# Redesigning a nanobody against the protein component of bacterial ribonuclease P

The target is the bacterial ribonuclease P protein component: MKFSESLKKNKDFQIVYRTGNSLANRSLVMYKKENGLGKNRLGISVSKKVGNSVVRHHLTRLVRESYRLQEEHFKCGYDIVIVVRVSAKEITYADMESALIHLGKLHDIYNIS

The starting binder is a nanobody, numbered sequentially along its chain: QVQLVETGGGLVQTGGSLRLSCKASGRKIIFDAMGWFRQAPGKERDFVAKIEWDDDETTYADSVKGRFTISRDNASNMVYLLMNNLKPEDTAVYYCAAVPFGLEFTENSDGLGYWGQGTQVTVSS

Predicted structure:
């Protein structure tokens, strides 16, 4: 990622879950929380209900790559946590990208141009 | 902030029915699960039922299985507890509870994120 860093600490995930706003579509839940850092931090979570560790790693990689390619369109200054839903187990790359963009727009943190 | 508000409590005869409702309002948030606990006088707060948001999976305490039904309505952000065949031992204050998606709703009362004020259910003989 060029302008964002990974959200890795459990404490930081907990803050986002407890104090951020969340919206969902069929495939994802996206949390948004202002962070005051002048940059975005991306956290990714895949439920154990979705699949085994191989499936969860694949989905994590899809989310990270989709975000990375769309990164310049996201407004800065947010902790963003993406949680992959059970229904997205077999999601394609194209549908993942569309799902991220859709939630970015719903959260008003995605710039169209 | 997030607020949970319960309605539908009251006085009912043994064998009767009540339907509790819980409405979540405030900050936009997706819950992992919403559910119900109850506390009788002098007793600990006990788990009653929960419904998971992602797949509508339901879980019930053994003491209420077959008599109570939990359900939800996503459009109205409501969770319901239909209580049939009520018994005097069901008398308690009933609390709605929820936890944000990404955290786990546990059957003990510790660590849950949001609680309602409670609504009294009294089952007379």
């Amino acid at each position: 990622m060029k302008f964002s860093e990974s959200l890795k600490k459990n404490k930081d995930f907990q803050i986002v879950y407890r104090t951020g706003n969340s919206l969902a579509n069929r495939s994802l839940v996206m949390y948004k929380k202002e962070n005051g850092l002048g940059k975005n931090r991306l956290g990714i979570s895949v439920s154990k209900k979705v699949g085994n560790s191989v499936v969860r790693h694949h989905l994590t990689r899809l989310v990270r790559e989709s975000y990375r390619l769309q990164e310049e369109h996201f407004k800065c200054g947010y902790d963003i946590v993406i949680v992959v839903r059970v229904s997205a187990k077999e999601i394609t790359y194209a549908d993942m990208e569309s799902a991220l963009i859709h939630l970015g727009k719903l959260h008003d943190i995605y710039n169209i141009s | 902030q997030v607020q949970l508000v319960e309605t539908g409590g009251g006085l009912v005869q043994t064998g009767g029915s009540l339907r509790l409702s819980c409405k979540a309002s405030g900050r936009k948030i997706i819950f992992d699960a919403m559910g119900w606990f109850r506390q009788a006088p002098g007793k600990e707060r006990d788990f009653v039922a929960k419904i998971e948001w992602d797949d509508d999976e339901t879980t019930y305490a053994d003491s209420v299985k077959g008599r109570f039904t939990i359900s939800r309505d996503n459009a109205s952000n409501m969770v319901y507890l239909l209580m049939n065949n009520l018994k005097p031992e069901d008398t308690a204050v009933y609390y709605c509870a929820a936890v944000p998606f990404g955290l786990e709703f546990t059957e003990n009362s510790d660590g849950l994120g949001y609680w309602g004020q409670g609504t009294q259910v009294t089952v007379s003989s």

Every structure and outcome here comes from a model's prediction, not from an experiment.

## 1. F101I+G113A

The starting design is the first reference. In its CDR3, F101 rests against the target's V29 and V83 and makes a backbone hydrogen bond to Y31, while G113 grazes the target's R18.

These swaps have a neutral influence on predicted binding, so the reference stays. I101 keeps the old contacts and also packs against Y31, suggesting that this hydrophobic patch does not require a ring. A113 still only grazes R18. Elsewhere, the binder's CDR1 gains contacts, while its E52 and E57 lose their salt bridges to the target's K49.

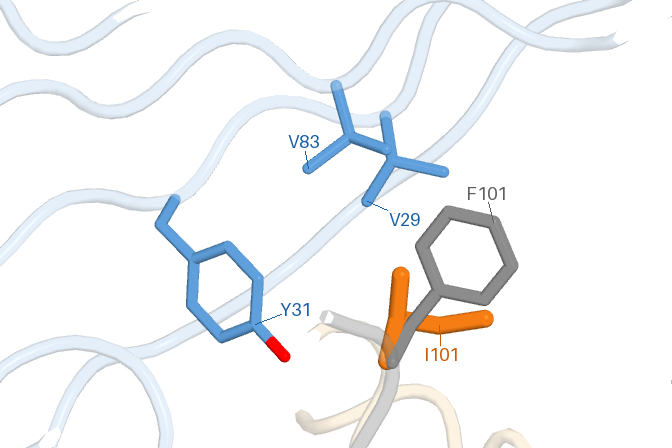
F101I beside target V29, Y31 and V83, with the old side chain gray, the new one orange and target residues blue. These views use one predicted model apiece and draw its polar contacts as dashes; the text goes by what most predictions agree on, which may be fewer bonds.

## 2. F101I+L103E+Y114F

F101I returns with different partners. The binder's L103 lies against the target's Y17 and R18, and Y114 hydrogen-bonds to the backbone of R18.

Here the call is that predicted binding goes up, and this variant becomes the reference. E103 keeps the packing and adds a salt bridge to R18. F114 packs against that same arginine, and the binder's G111 gains a backbone hydrogen bond to it. A better fit around R18 is a plausible reason, though no single swap can claim the credit.

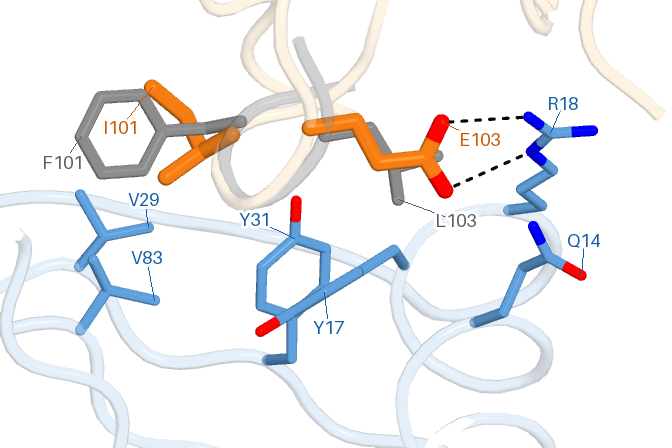
F101I and L103E with target Q14, Y17, R18, V29, Y31 and V83.

## 3. R27K+P100D

In CDR1, R27 hydrogen-bonds to the target's backbone at R18, T19 and G20, and lies along T19 to N21. In CDR3, P100 sits against the target's Y17.

The variant is predicted to associate far less readily than the reference, and the model cannot place it confidently. Lysine keeps the charge but lacks arginine's broad array of hydrogen-bond donors, while aspartate puts a charge where a rigid ring met tyrosine. Either could be responsible.

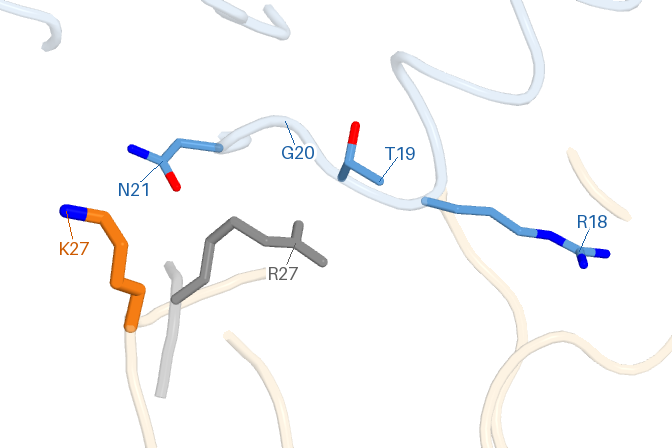
R27K, laid onto the earlier design's pose, near target R18, T19, G20 and N21.

## 4. I30F+L112I+F114Y

The binder's I30 packs along the target strand from S22 to A24, with a backbone hydrogen bond to S22. L112 skims the target's R18, and F114 packs against it.

Modelled with the target, this variant seems a much weaker binder, with no reliable pose. Phenylalanine may be too bulky for position 30, and restoring the hydroxyl at 114 may disturb the arrangement around R18. The effects cannot be separated here.

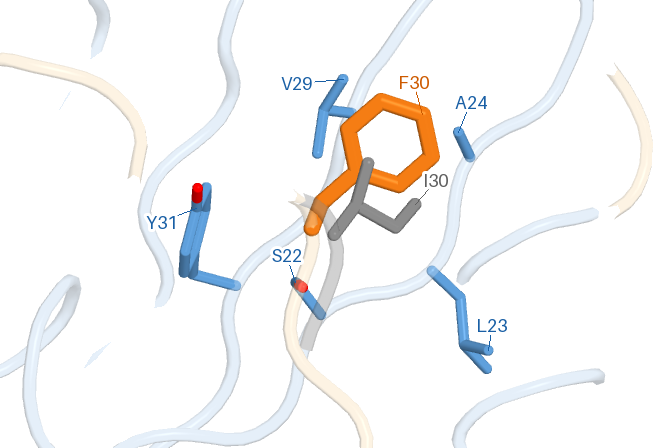
I30F with target S22, L23, A24, V29 and Y31.

## 5. E52D+G111L+L112I

In CDR2, E52 forms a salt bridge with the target's K49 in the current reference. G111 bonds to the target's R18 through its backbone, and L112 is barely in contact with it.

All told, the variant is predicted to bind about the same, and the reference is unchanged. The shorter D52 hardly reaches K49, and L111 and I112 only brush R18. Both the salt bridge and the hydrogen bond disappear at no evident cost, so neither looks essential.

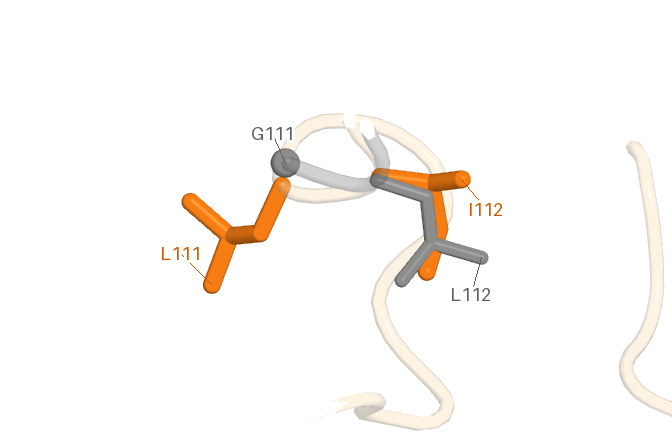
G111L and L112I, with no target residue close enough to be drawn.

## 6. I29V+I30L

The binder's I29 lightly touches the target's Y17, G20 and S22. Its neighbor I30 lies along the target's S22 to A24.

In the model, this pair appears to impair binding, and it is dropped. L30 keeps the same contacts, and V29 of the binder now brushes only S22. However, the binder's R27 loses its packing on the target's N21, and W53 loses the target's A24. Even conservative changes in shape may shift how the neighboring side chains sit.

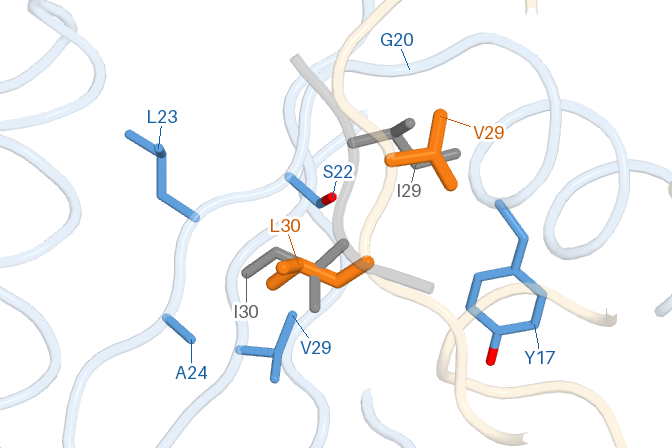
I30L and I29V with target Y17, G20, S22, L23, A24 and V29.

## 7. W53M+I101L+G102S

The binder's W53 covers the target's A24, V29 and R85. I101 sits against the target's V29, Y31 and V83, and G102 just reaches Y17.

These swaps strongly disfavor predicted binding, leaving no trustworthy pose. Methionine cannot reproduce tryptophan's broad, flat surface, which makes W53M a natural suspect. But leucine also reshapes position 101, and serine may crowd a spot that suits glycine.

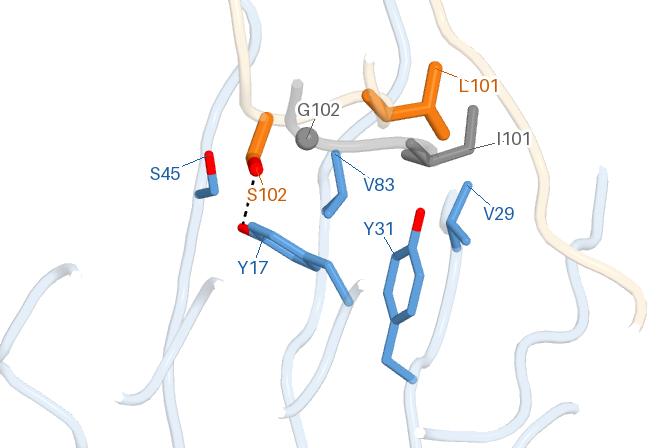
I101L and G102S with target Y17, V29, Y31, S45 and V83.

## 8. I101Y+E103L

I101 occupies the target's V29, Y31 and V83 patch. E103 packs against the target's Y17 and R18 and pairs with the arginine's charge.

The computed call is that binding is flat, so neither swap is kept. Y101 packs against V29, V83 and R85 and preserves the backbone bond to Y31. L103 gives up the salt bridge and lies against the target's Q14 and Y17. Either the new packing compensates, or the salt bridge matters less than it first seemed.

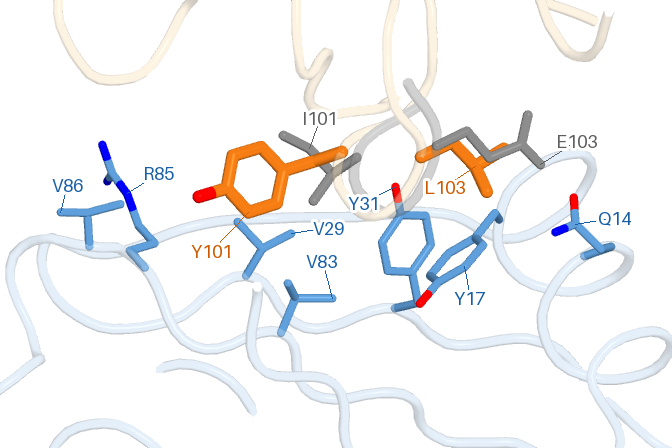
I101Y and E103L with target Q14, Y17, V29, Y31, V83, R85 and V86.

## 9. R27L+I30F

Both swaps fall in CDR1, where R27 bonds to the target's backbone from R18 to G20 and I30 lies along the strand that follows.

This variant is expected to associate much less readily than the reference, and no confident pose emerges. Leucine's side chain cannot make arginine's hydrogen bonds, and phenylalanine adds bulk against the strand. Each may hurt.

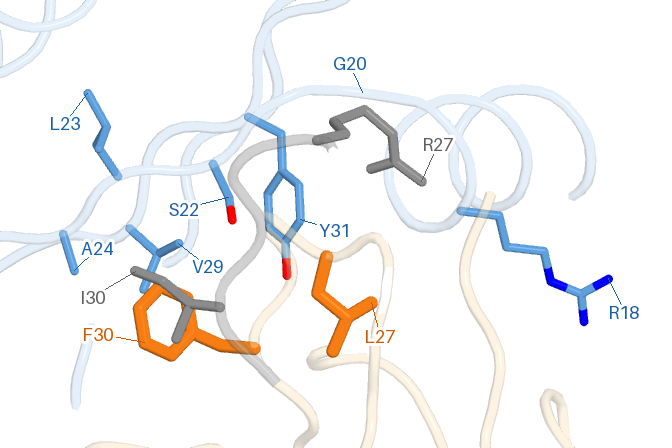
I30F and R27L with target R18, G20, S22, L23, A24, V29 and Y31.

## 10. R27A+E103R

R27 grips the backbone around the target's R18, while E103 pairs with the side chain of that residue.

In the model, the variant looks like a far weaker binder, and its position is uncertain. Alanine removes nearly all of the side chain at 27, and arginine at 103 would bring a positive charge toward the positive R18. Both are plausible causes.

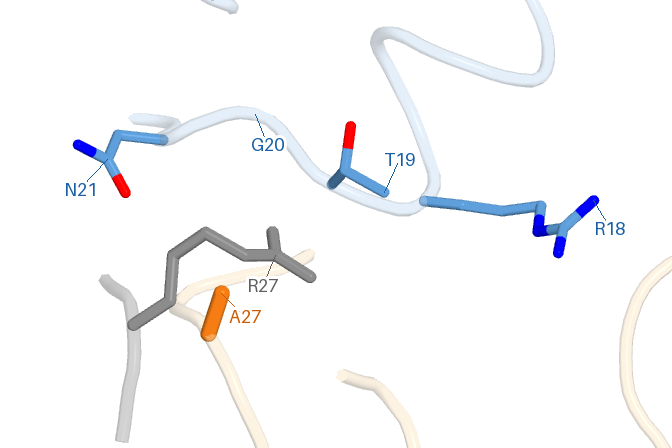
R27A with target R18, T19, G20 and N21.

## 11. R27L+E103Q

The same positions change again: R27, which bonds to the target's backbone, and E103, the salt-bridge partner of the target's R18.

Overall, the variant is predicted to bind far more weakly, again without a dependable pose. Glutamine removes the charge at 103, but variant 8 tolerates an uncharged residue there. That points toward the loss of R27, although it is never changed alone.

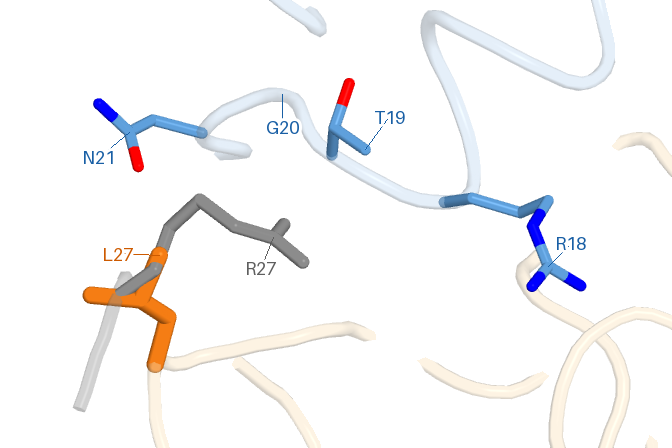
R27L with target R18, T19, G20 and N21.

## 12. D54I+F114Y

In CDR2, D54 forms a salt bridge with the target's R85. In CDR3, F114 rests against the target's R18.

The modelled swaps appear to impair binding severely, and the binder cannot be placed with confidence. Isoleucine offers R85 no countercharge, which may matter. F114Y is also a suspect after variant 4, even though the starting design has tyrosine there and still finds a pose.

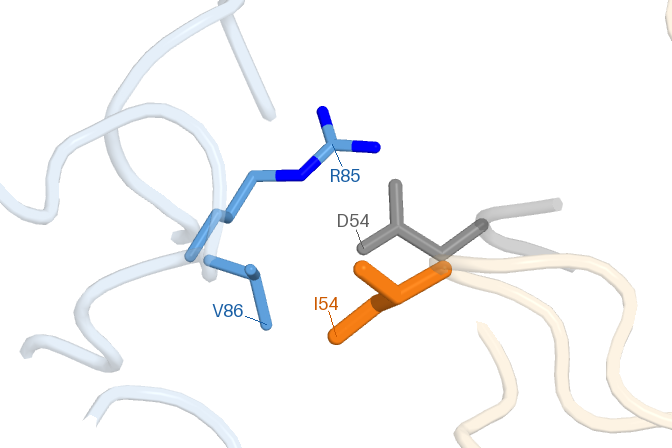
D54I with target R85 and V86.

## 13. G102N+F114Y

The binder's G102 makes only glancing contact with the target's Y17, and F114 packs against the target's R18.

This pair heavily disfavors binding in the prediction, and the pose is unresolved. Glycine may allow a backbone shape or close approach that neither asparagine nor the earlier serine permits. Since F114Y also appears in other much weaker variants, the blame remains open.

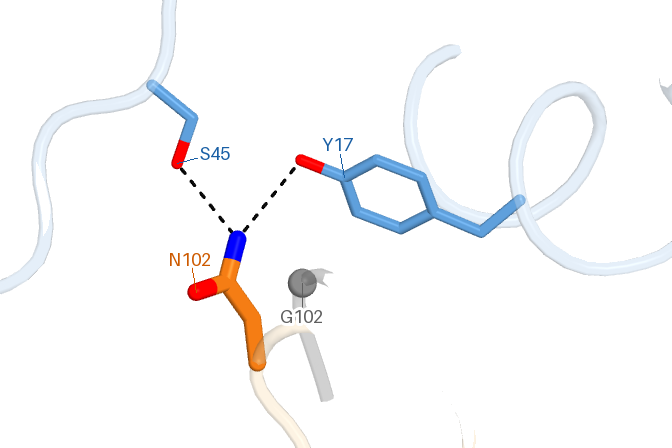
G102N with target Y17 and S45.

## 14. D54T+L112K

D54 pairs with the target's R85, while L112 sits at the fringe of the target's R18.

The call for this pair is that predicted binding is sharply down, with no convincing pose. Threonine is polar but uncharged, so like isoleucine it cannot replace the salt bridge. Lysine at 112 could also be repelled by R18.

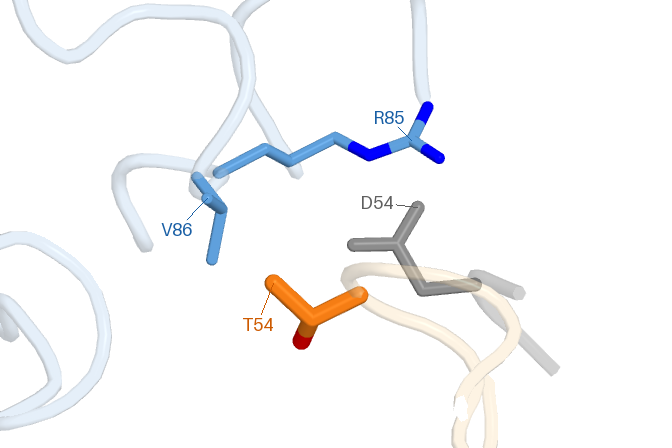
D54T with target R85 and V86.

## 15. E52R+I101V

The binder's E52 is salt-bridged to the target's K49, and I101 packs against the target's V29, Y31 and V83.

The variant is predicted to associate more readily, and it becomes the new reference. V101 keeps V29, V83 and the backbone bond to Y31, but no longer packs against that tyrosine. R52 puts a like charge near K49, and the binder's I30 loses the target's A24. These contacts do not explain the gain, though they support the idea that the K49 salt bridge is dispensable.

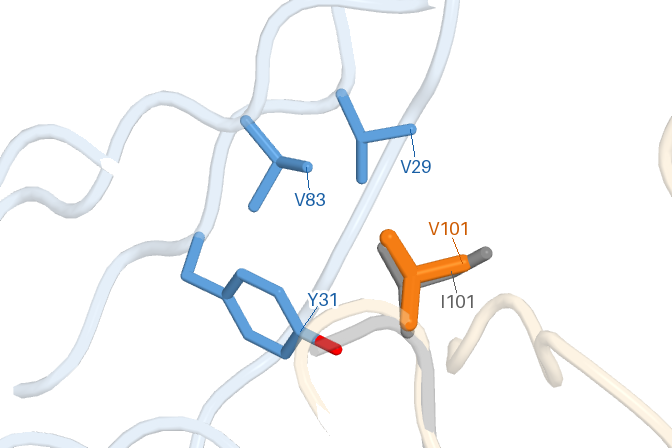
I101V with target V29, Y31 and V83.

## 16. D32A+G113A

In CDR1, D32 has no consistent contact with the target. G113 only grazes the target's R18.

Modelled in the complex, this variant seems a stronger binder, and both swaps are carried forward. A113 now packs against R18, while A32 still makes no steady contact. The added methyl group may help, but G113A gives neither this packing nor a gain in variant 1. Its new surroundings, or an indirect effect of removing the charge at 32, could make the difference.

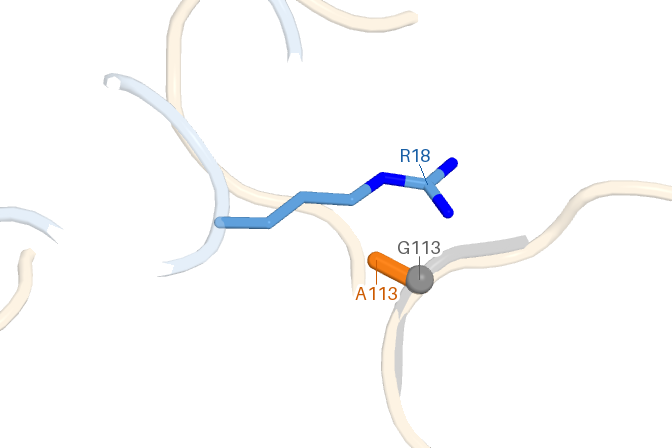
G113A beside target R18.

## 17. K28R+A113P

The binder's K28 makes a backbone-to-backbone hydrogen bond with the target's S22, and A113 packs against the target's R18.

Taken together, the swaps leave predicted binding about the same, and the reference stands. R28 keeps the bond and adds packing against the target's L23, while P113 still rests on R18. The tolerance makes sense if position 28 works mainly through its backbone and 113 needs only a compact nonpolar surface.

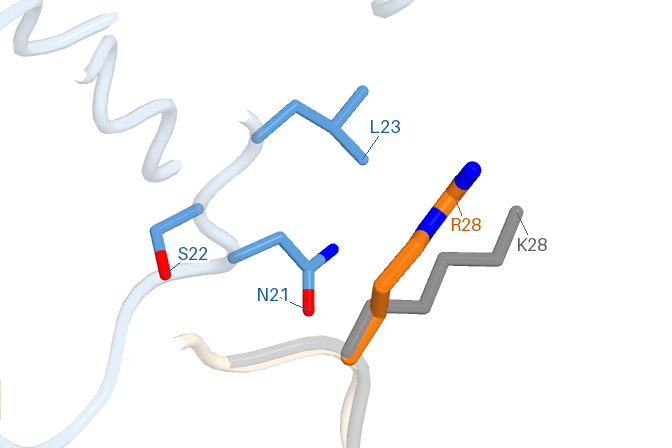
K28R with target N21, S22 and L23.

## 18. I30F+G111A

I30 now packs against the target's S22 and L23 and bonds to S22 through its backbone. G111 makes a backbone bond to the target's R18.

In the model, these swaps appear to impair binding greatly, so they are not kept. Both backbone bonds survive, but F30 shifts onto the target's A24, V29 and R85, and the binder's W53 loses exactly those contacts. The new ring seems to displace the tryptophan, which could also explain the earlier I30F variants. G111A is a less likely cause, since variant 5 tolerates leucine there.

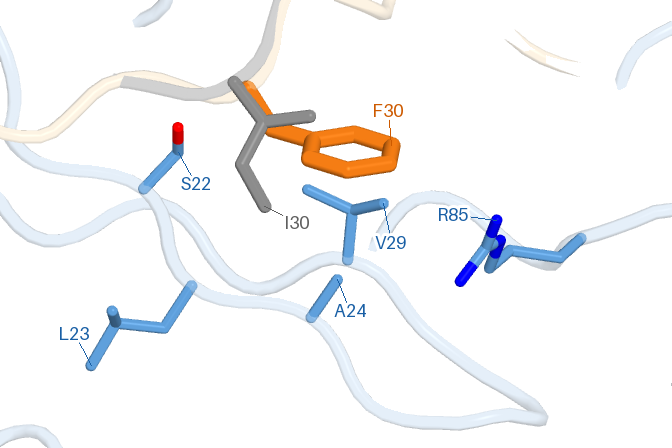
I30F with target S22, L23, A24, V29 and R85.

## The final design and what the target favors

The best design is variant 16, which carries D32A+E52R+F101V+L103E+G113A+Y114F relative to the start. It is predicted to bind far better than the starting nanobody, with a confidently modelled interface.

Its sequence is: QVQLVETGGGLVQTGGSLRLSCKASGRKIIFAAMGWFRQAPGKERDFVAKIRWDDDETTYADSVKGRFTISRDNASNMVYLLMNNLKPEDTAVYYCAAVPVGEEFTENSDGLAFWGQGTQVTVSS

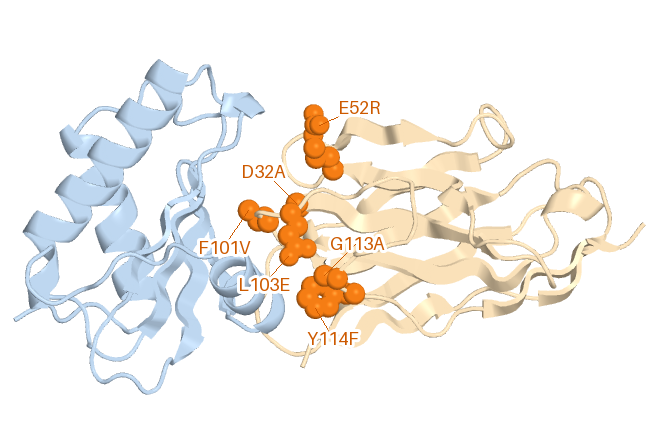
The whole final complex, with the target pale blue, the binder pale orange and the side chains that differ from the start as orange spheres.

The predictions favor a CDR1 that follows the target's backbone. That means arginine at binder position 27 to bond with the target's R18 to G20, backbone bonds from 28 and 30 to the target's S22, and isoleucine at 30. In CDR2, they favor the broad ring of W53 over the target's A24, V29 and R85, with the negative D54 paired to R85.

In CDR3, they favor P100 against the target's Y17, glycine at 102, and a hydrophobic side chain at 101 against the target's V29 and V83. The best design uses valine there, though larger residues fit. Around the target's R18, it combines glutamate at 103, a compact nonpolar residue at 113 and phenylalanine at 114. A salt bridge to the target's K49 appears optional.

The predictions argue against a bulky ring at 30, replacing R27, W53, D54 or G102, restoring tyrosine at 114, and placing a positive charge at 103 or 112 near the target's R18. Every variant combines swaps, so these preferences are inferred from patterns, and the recurring ones deserve the most weight.